The target is an HPF/RaiA family ribosome-associated protein from Nocardioides, possibly just one domain of it: MEIQINADKHVAVDDQLRDRVREELDSVLAHVEHTVTRVEVHFRDDSPVRAVGPHIRCLLEARPSGREPVTVEAIAATATEALVGARHKLEARLQHVFDRVGATRLRATIRGR

The starting antibody Fv, with each chain numbered sequentially: VH: QVQLQESGAEVMKPGASVKISCKATGYISEYLRLEWMKQRPGGGLEYIGEIILENGNTYYNEKFKGKATFTADTSSNTAYMQLSSLTSEDSAVYYCARDQGFPYYWGQGTTLTVSS VL: DIELTQSPATLSVTPGDSVSLSCRASQSINNNLHWYQQKSHEPPRLLIKYASTLLSGIPSRFSGSGSGTDFTLSINSVETEDFGMYFCGQSYDRPYTFGGGTKLEIK

This is the structural model for those sequences.
């Protein structure tokens, strides 16, 4: 599984954020790692002129084998909160994709978490 | 699949204002972001700015502050750009694009001609 | 504003030639550099995102490399459909900016 992290000038990607990205995506990717080989993570500051309210965007793009990319995004006050929000959406979207293709009932652990 | 439909070509007189639209159809994510670029004949591309439809957050390139104003209709997934106090320097093709961290999906463009 | 300088301004080649187009940033933009193709009377078409990631549906003869300030778009064995304008664009800092373009034309 390859994880690529990109950010604009206004979001610092230090080792702590990199570790948190790996941690948050491992729980989702462990159940689909033979089907999803790459996830792209993009951080940006949506409102650099005004810092009122949530303004950090995290976009996740997963590429299931033989399917169109799945893209989700969330906005929050911090990069970590945006990442967590996007991860929840990615988990739900991947579950829907695999349910539609008749994925094995052994994947119930993704839903039951 | 995302598709962007821009409004048709415009011919305007100096001093007037014009409103150009960009409607997104197909797959629409939360916090849809639409952005605008200007291209003059034989010239490069200039980024005007962007709007997030759901919350109305905008960014304007300083060069276009006072020239361009963005609005949106979230129910129709449509962004609008108003250009004011038109001069011949505003004659260009205006592109909208859907953002995925950068201009990703582009509309067909709206040609604006400002002539006396 | 981050300036992108493309070179050469014009590149005249025969179909079958291999070519490289340069884009240089005025400061480091990491990998936040994207390549677009534009043909007459058409909108830009995204070819490569984040310096080196080729979009689905783009021929494999296109490739991108570089990071920081120096970026290259390569076309291995140019085909007649490849002639047109090529722009680089950066998304590292607002306002986003584009290079002046490289015209790829038939010799």
């Amino acid at each position: 599984m390859e994880i690529q992290i990109n950010a604009d000038k206004h979001v610092a990607v230090d080792d702590q954020l990199r570790d948190r990205v790996r941690e948050e995506l491992d729980s989702v990717l462990a159940h689909v790692e033979h089907t999803v080989t790459r996830v792209e993570v993009h951080f940006r500051d949506d409102s650099p002129v005004r810092a009122v309210g949530p303004h950090i965007r995290c976009l996740l793009e997963a590429r299931p084998s033989g399917r169109e990319p799945v893209t989700v995004e969330a906005i929050a006050a911090t990069a970590t909160e945006a990442l967590v929000g996007a991860r929840h959406k990615l988990e739900a979207r991947l579950q829907h994709v695999f349910d539609r293709v008749g994925a094995t009932r052994l994947r119930a652990t993704i839903r039951g978490r | 699949q995302v598709q962007l439909q821009e409004s048709g070509a415009e011919v305007m007189k100096p001093g007037a204002s014009v409103k150009i639209s960009c409607k997104a159809t197909g797959y629409i994510s939360e916090y849809l972001r639409l952005e605008w670029m200007k291209q003059r004949p034989g010239g490069g591309l200039e980024y005007i700015g962007e709007i997030i439809l759901e919350n109305g957050n905008t960014y304007y390139n300083e060069k276009f502050k006072g020239k361009a104003t963005f609005t949106a209709d979230t129910s129709s997934n449509t962004a609008y750009m108003q250009l004011s106090s038109l001069t011949s320097e505003d004659s260009a093709v205006y592109y909208c694009a859907r953002d995925q961290g950068f201009p990703y999906y582009w509309g067909q463009g709206t040609t604006l001609t400002v002539s006396s | 504003d981050i300036e992108l300088t493309q070179s050469p301004a014009t590149l005249s080649v025969t179909p079958g030639d291999s070519v490289s187009l340069s884009c240089r940033a005025s400061q480091s933009i990491n990998n936040n550099l994207h390549w677009y193709q534009q043909k007459s009377h058409e909108p830009p078409r995204l070819l490569i995102k984040y310096a080196s990631t080729l979009l689905s549906g783009i021929p494999s003869r296109f490739s991108g490399s570089g990071s920081g300030t120096d970026f290259t778009l390569s076309i291995n064995s140019v085909e007649t459909e490849d002639f047109g304008m090529y722009f680089c664009g950066q998304s590292y800092d607002r306002p986003y900016t584009f290079g002046g373009g490289t015209k790829l034309e038939i010799k």

All structures and effects described here come from computation, with none measured by experiment.

The first candidate changes Y to K at position L:50, and predicted affinity decreases. (L: and H: mark the antibody's light and heavy chains; residues without a prefix are the target's.) The tyrosine in CDR-L2 rests against N6 and H42. Lysine reaches both and adds a hydrogen bond to H42, but a flexible, charged chain may cover this surface less well than a ring.

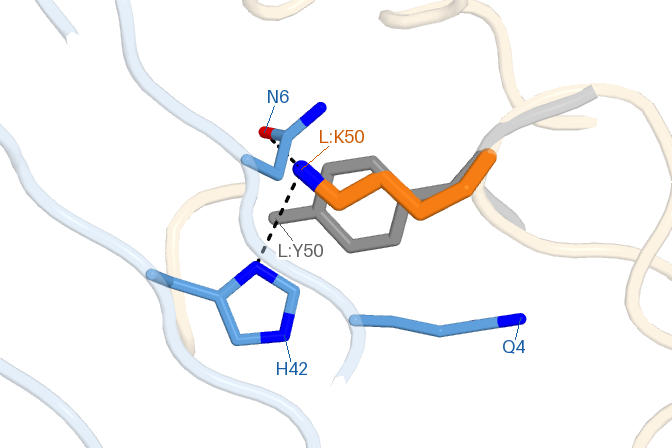
Y to K at L:50 near Q4, N6 and H42, with the old side chain gray, the new one orange and target residues blue. Dashes in these pictures mark polar contacts in a single prediction; only those that persist from model to model count as bonds in the text.

Changing E to R at position H:54 leaves predicted affinity about the same. Neither side chain makes a steady contact from this spot in CDR-H2, which probably explains why reversing the charge matters so little. The starting design remains the baseline.

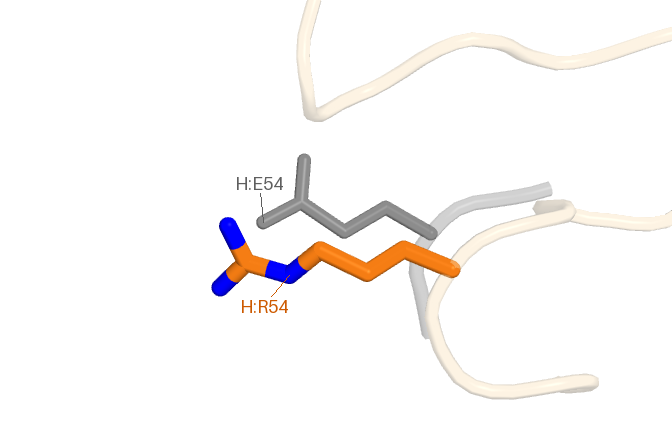
E to R at H:54, with no target residue close enough to draw.

With G to S at position H:101, the prediction is essentially level. The glycine in CDR-H3 only grazes R44. Serine also brushes H42 and R57 but seems too short to settle against any of them.

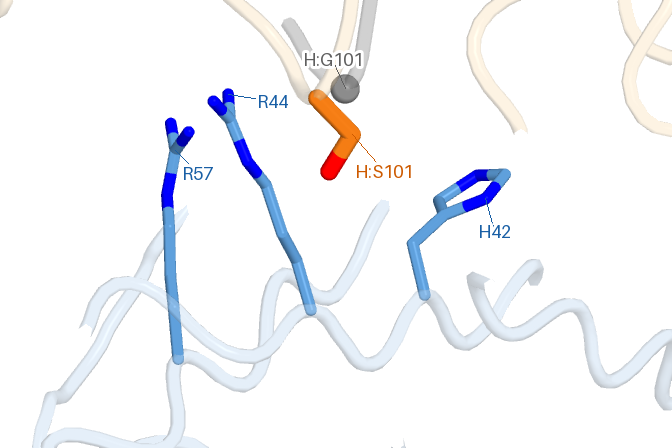
G to S at H:101, beside H42, R44 and R57.

The edit N to I at position L:31 is expected to enhance affinity. In CDR-L1, a hydrogen bond to N6 gives way to packing against the same residue, while neighboring L:N32 picks up a hydrogen bond to it. N6 thus keeps a polar partner and gains a nonpolar cover, which may outweigh the lost salt bridge between L:K49 and E40. This candidate becomes the baseline.

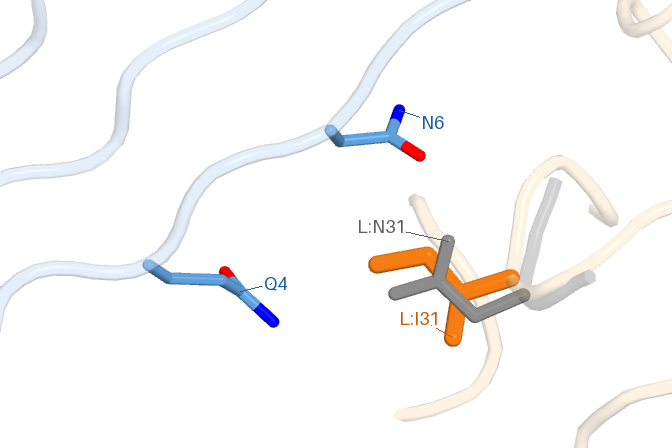
N to I at L:31, next to Q4 and N6.

Next comes G to M at position H:101, and predicted affinity increases. Where glycine hardly reached the target, methionine lies across H42, F43, R44, R57 and L59, all on strands. Its long, flexible side chain plausibly fills space that glycine and serine leave empty. Although H:D99 loses its salt bridge to R44, the edit is carried forward.

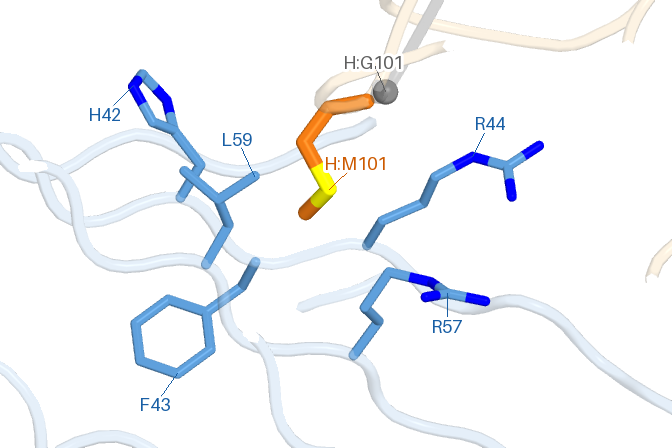
G to M at H:101, among H42, F43, R44, R57 and L59.

A candidate with I to N at position H:52 comes out about even with the baseline. Isoleucine packs against D46, whereas asparagine has no lasting contact. H:R33 takes up packing on D46 and the H:D99 salt bridge returns, perhaps offsetting the loss.

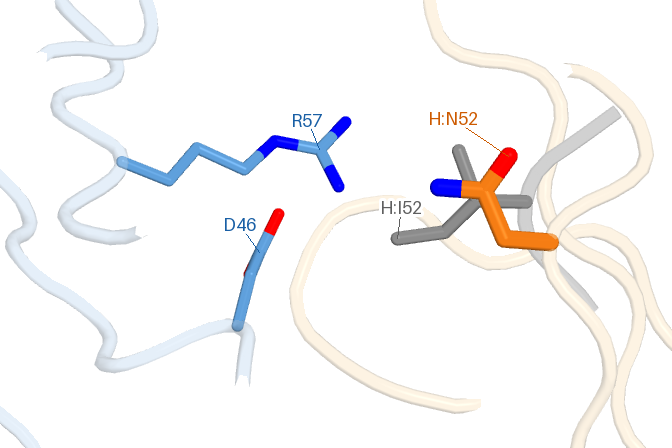
I to N at H:52, near D46 and R57.

Two edits arrive together, R to I at position H:33 and E to R at position H:54, and the result is expected to be a stronger binder. The CDR-H1 arginine pressed against the target's R44, putting two positive charges side by side. Isoleucine touches that area only lightly, and H:54 still has no steady partner.

Nearby, H:E50 and H:I52 now pack on the loop residue V49, and H:I52 also on R50, while salt bridges from H:E30 to K89 and H:E50 to R44 disappear. Relief of repulsion is a plausible reason, though this candidate cannot separate the edits. Both enter the baseline.

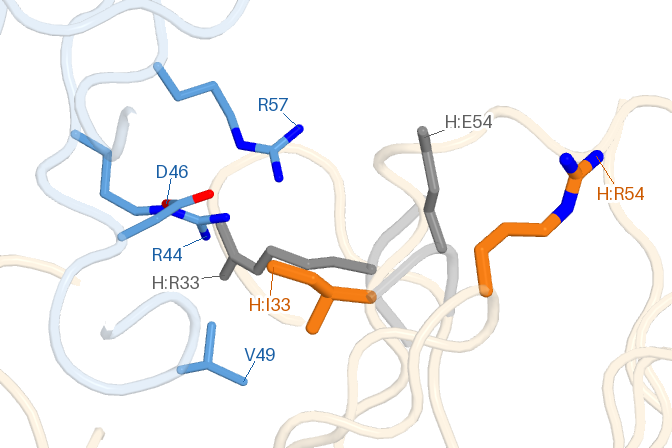
R to I at H:33 and E to R at H:54, with R44, D46, V49 and R57.

Predicted affinity hardly moves with Y to F at position H:31. Both residues pack against I75 and hydrogen-bond to R57 through the backbone, so the tyrosine hydroxyl appears dispensable.

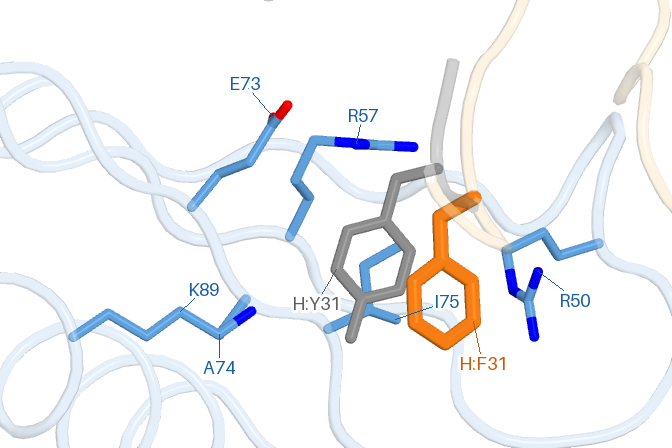
Y to F at H:31, with R50, R57, E73, I75 and K89.

After Y to K at position L:92, predicted affinity decreases sharply. Like tyrosine, the lysine in CDR-L3 packs on D8 and K9 and keeps a backbone-to-backbone hydrogen bond with K9. A positive charge beside K9 may be the trouble. The heavy chain also loses its packing on V49 and the bond from H:Y31 to R57, suggesting a wider shift in the fit.

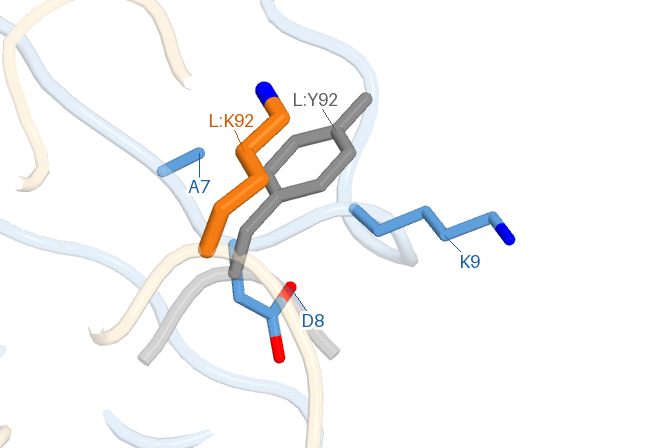
Y to K at L:92, beside A7, D8 and K9.

The edit T to Y at position L:53 is expected to reduce affinity. Threonine in CDR-L2 skims R38, E40 and R63, while tyrosine packs on all three and hydrogen-bonds to R38. Elsewhere, however, H:M101 and L:Y96 lose their hydrogen bonds to R44, and H:Q100 leaves L59. The larger ring may gain its contacts at the expense of the center of the interface.

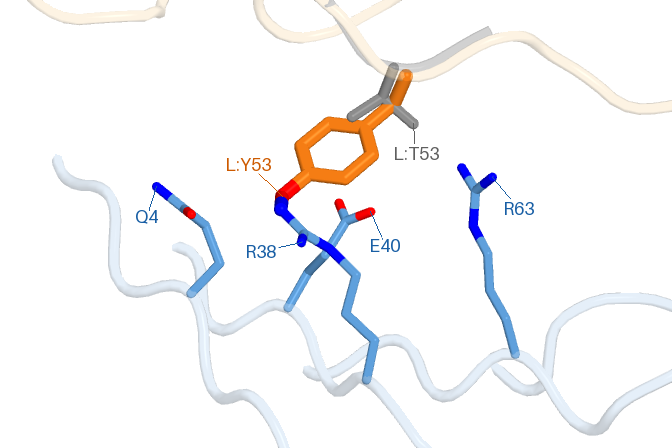
T to Y at L:53, near Q4, R38, E40 and R63.

Swapping Y to F at position L:92 makes no appreciable difference to the prediction. Packing on D8 and K9 and the backbone bond all survive, so this hydroxyl also seems to contribute little.

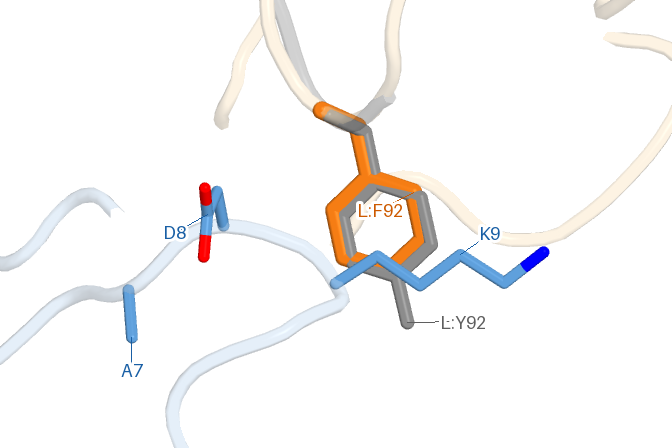
Y to F at L:92, beside A7, D8 and K9.

The pairing of Y to D at position H:31 with F to W at position H:102 comes out behind in the prediction. Aspartate retains the backbone bond to R57 and the contact with I75. In CDR-H3, a glancing touch on R44 is replaced by tryptophan packing on L59. These contacts do not explain the decline, and neither edit can be blamed individually.

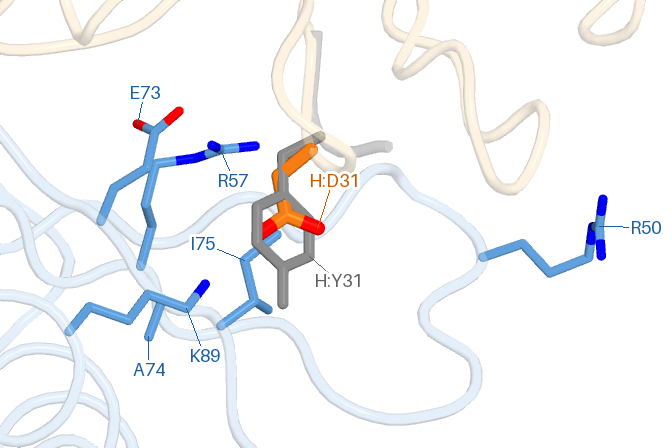
Y to D at H:31, with R50, R57, E73, I75 and K89.

With S to N at position H:29, expected affinity holds steady. In this baseline the serine only just reaches E73, and asparagine makes no steady contact, so there appears to be little to lose.

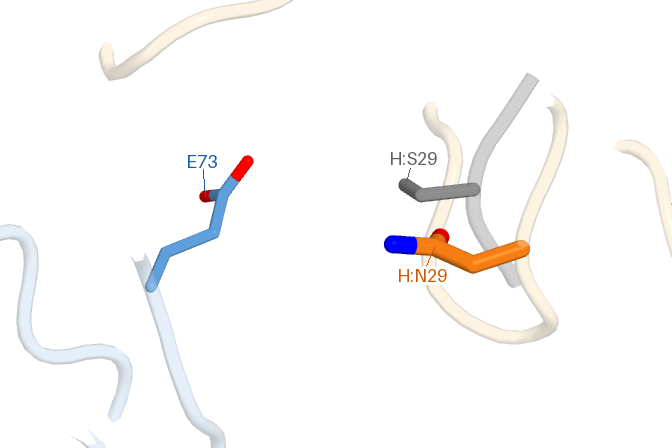
S to N at H:29, near E73.

Changing Y to D at position L:92 gives roughly the same predicted affinity. Aspartate gives up packing on D8 but keeps its contacts with K9 and adds another hydrogen bond to that residue's backbone. The ring is apparently optional. With phenylalanine and aspartate both tolerated, positive charge becomes the likelier explanation for the lysine result.

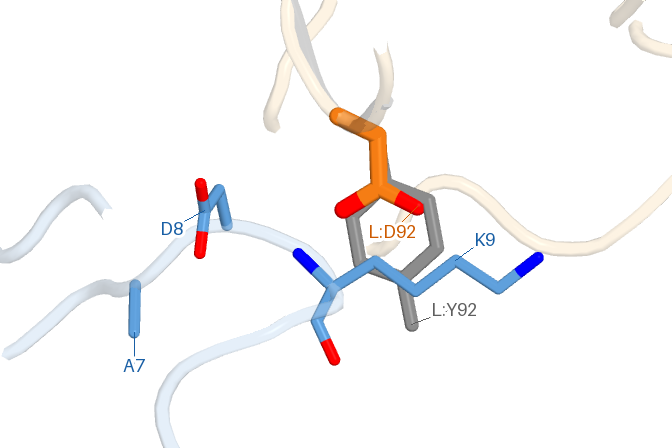
Y to D at L:92, beside A7, D8 and K9.

A candidate combining Y to F at position H:59 and N to R at position L:32 is expected to be a much weaker binder. Phenylalanine in CDR-H2 loses the tyrosine's packing on P48 and V49. Arginine in CDR-L1 preserves hydrogen bonds to N6 and the A7 backbone, adds one to the F43 backbone, and packs on A7 and D8. Meanwhile, H:E50 and H:I52 also leave V49. Losing hold of that loop may be the cost, but either edit could be responsible.

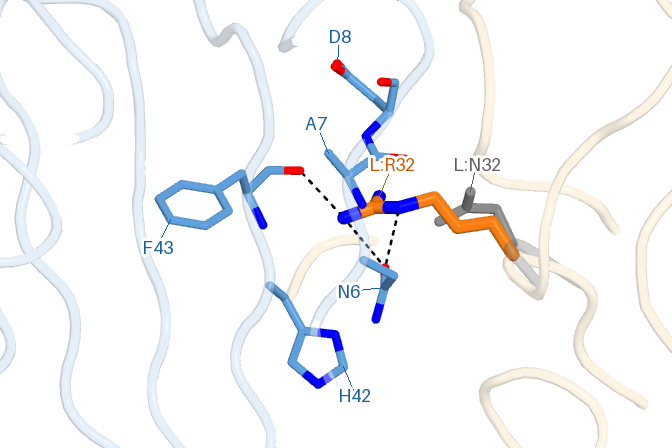
N to R at L:32, among N6, A7, D8, H42 and F43.

For N to M at position H:57, the prediction is close to a tie. Asparagine in CDR-H2 lightly touches V49 and R50, and methionine packs on R50 and V52. The added contact may be too peripheral to matter.

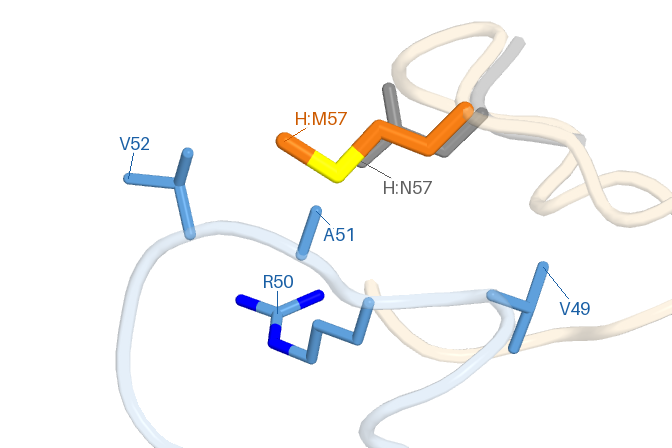
N to M at H:57, next to V49, R50, A51 and V52.

The edit N to G at position H:57 has little effect on predicted affinity. Only a faint contact with V49 remains, and L:R94 gains a salt bridge to D46. Long, medium and absent side chains fare alike, suggesting that this position carries little of the interface.

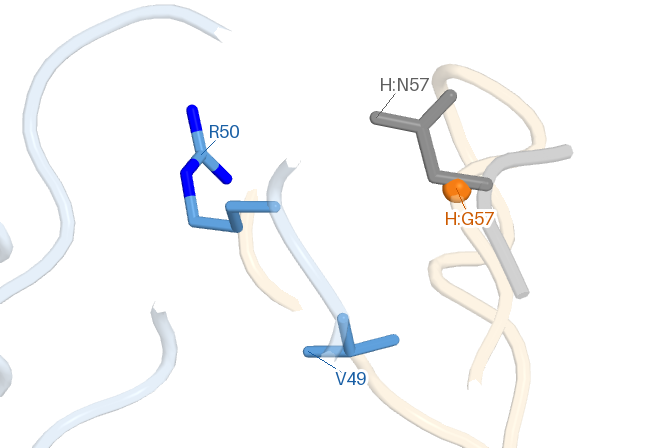
N to G at H:57, next to V49 and R50.

Reverting I to R at position H:33 is expected to reduce affinity. Isoleucine's light contacts give way to an arginine packed on R44 and close to R57, both positively charged. H:E50 and H:I52 lose V49, and H:I52 loses R50. Because H:R54 stays in place, this isolates H:33 and supports crediting isoleucine for the earlier paired gain.

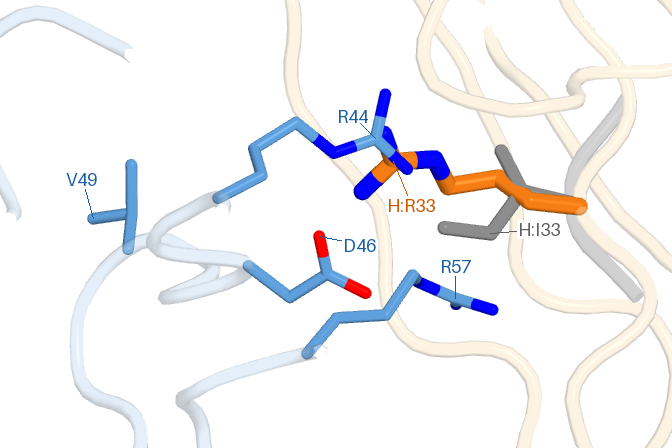
I to R at H:33, with R44, D46, V49 and R57.

The best design overall carries N to I at L:31, G to M at H:101, R to I at H:33 and the apparently neutral E to R at H:54. It comes out far ahead of the start in the prediction, with a confidently modelled interface: VH: QVQLQESGAEVMKPGASVKISCKATGYISEYLILEWMKQRPGGGLEYIGEIILRNGNTYYNEKFKGKATFTADTSSNTAYMQLSSLTSEDSAVYYCARDQMFPYYWGQGTTLTVSS VL: DIELTQSPATLSVTPGDSVSLSCRASQSININLHWYQQKSHEPPRLLIKYASTLLSGIPSRFSGSGSGTDFTLSINSVETEDFGMYFCGQSYDRPYTFGGGTKLEIK

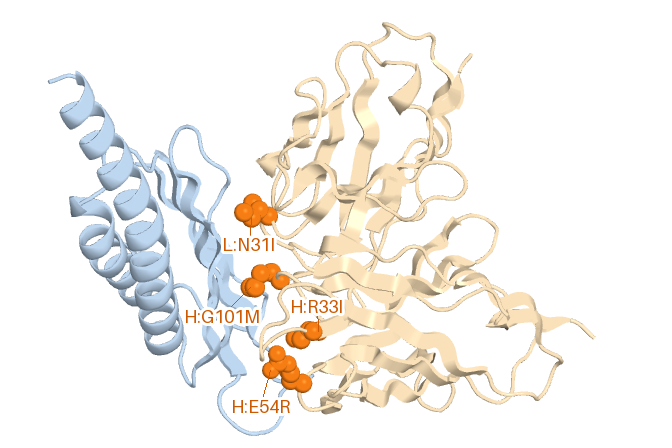
The whole final complex, with the target pale blue, the binder pale orange and side chains that differ from the start as orange spheres.

Against this target, the predictions favor nonpolar side chains at three places: a long one at H:101 spanning the strands around H42, R44 and L59, isoleucine at L:31 against N6, and isoleucine at H:33 beside R44 and R57. They also prefer tyrosine to lysine at L:50, over H42.

Around these, the favored design holds the P48 to R50 loop with H:E50, H:I52 and H:Y59. Its polar contacts include H:D99 and L:Y96 to R44, L:N32 to N6 and A7, and L:D93 to K9 and H10, though none of these was tested alone. L:92 bonds to K9 through its backbone and accepts aromatic or acidic side chains, while H:29, H:54 and H:57 tolerate the edits tried.

The predictions argue against positive charge at H:33 or L:92, where the target presents its own, and against a bulky ring at L:53. Extra local contacts are not enough if they come with a looser hold on R44 or the V49 loop.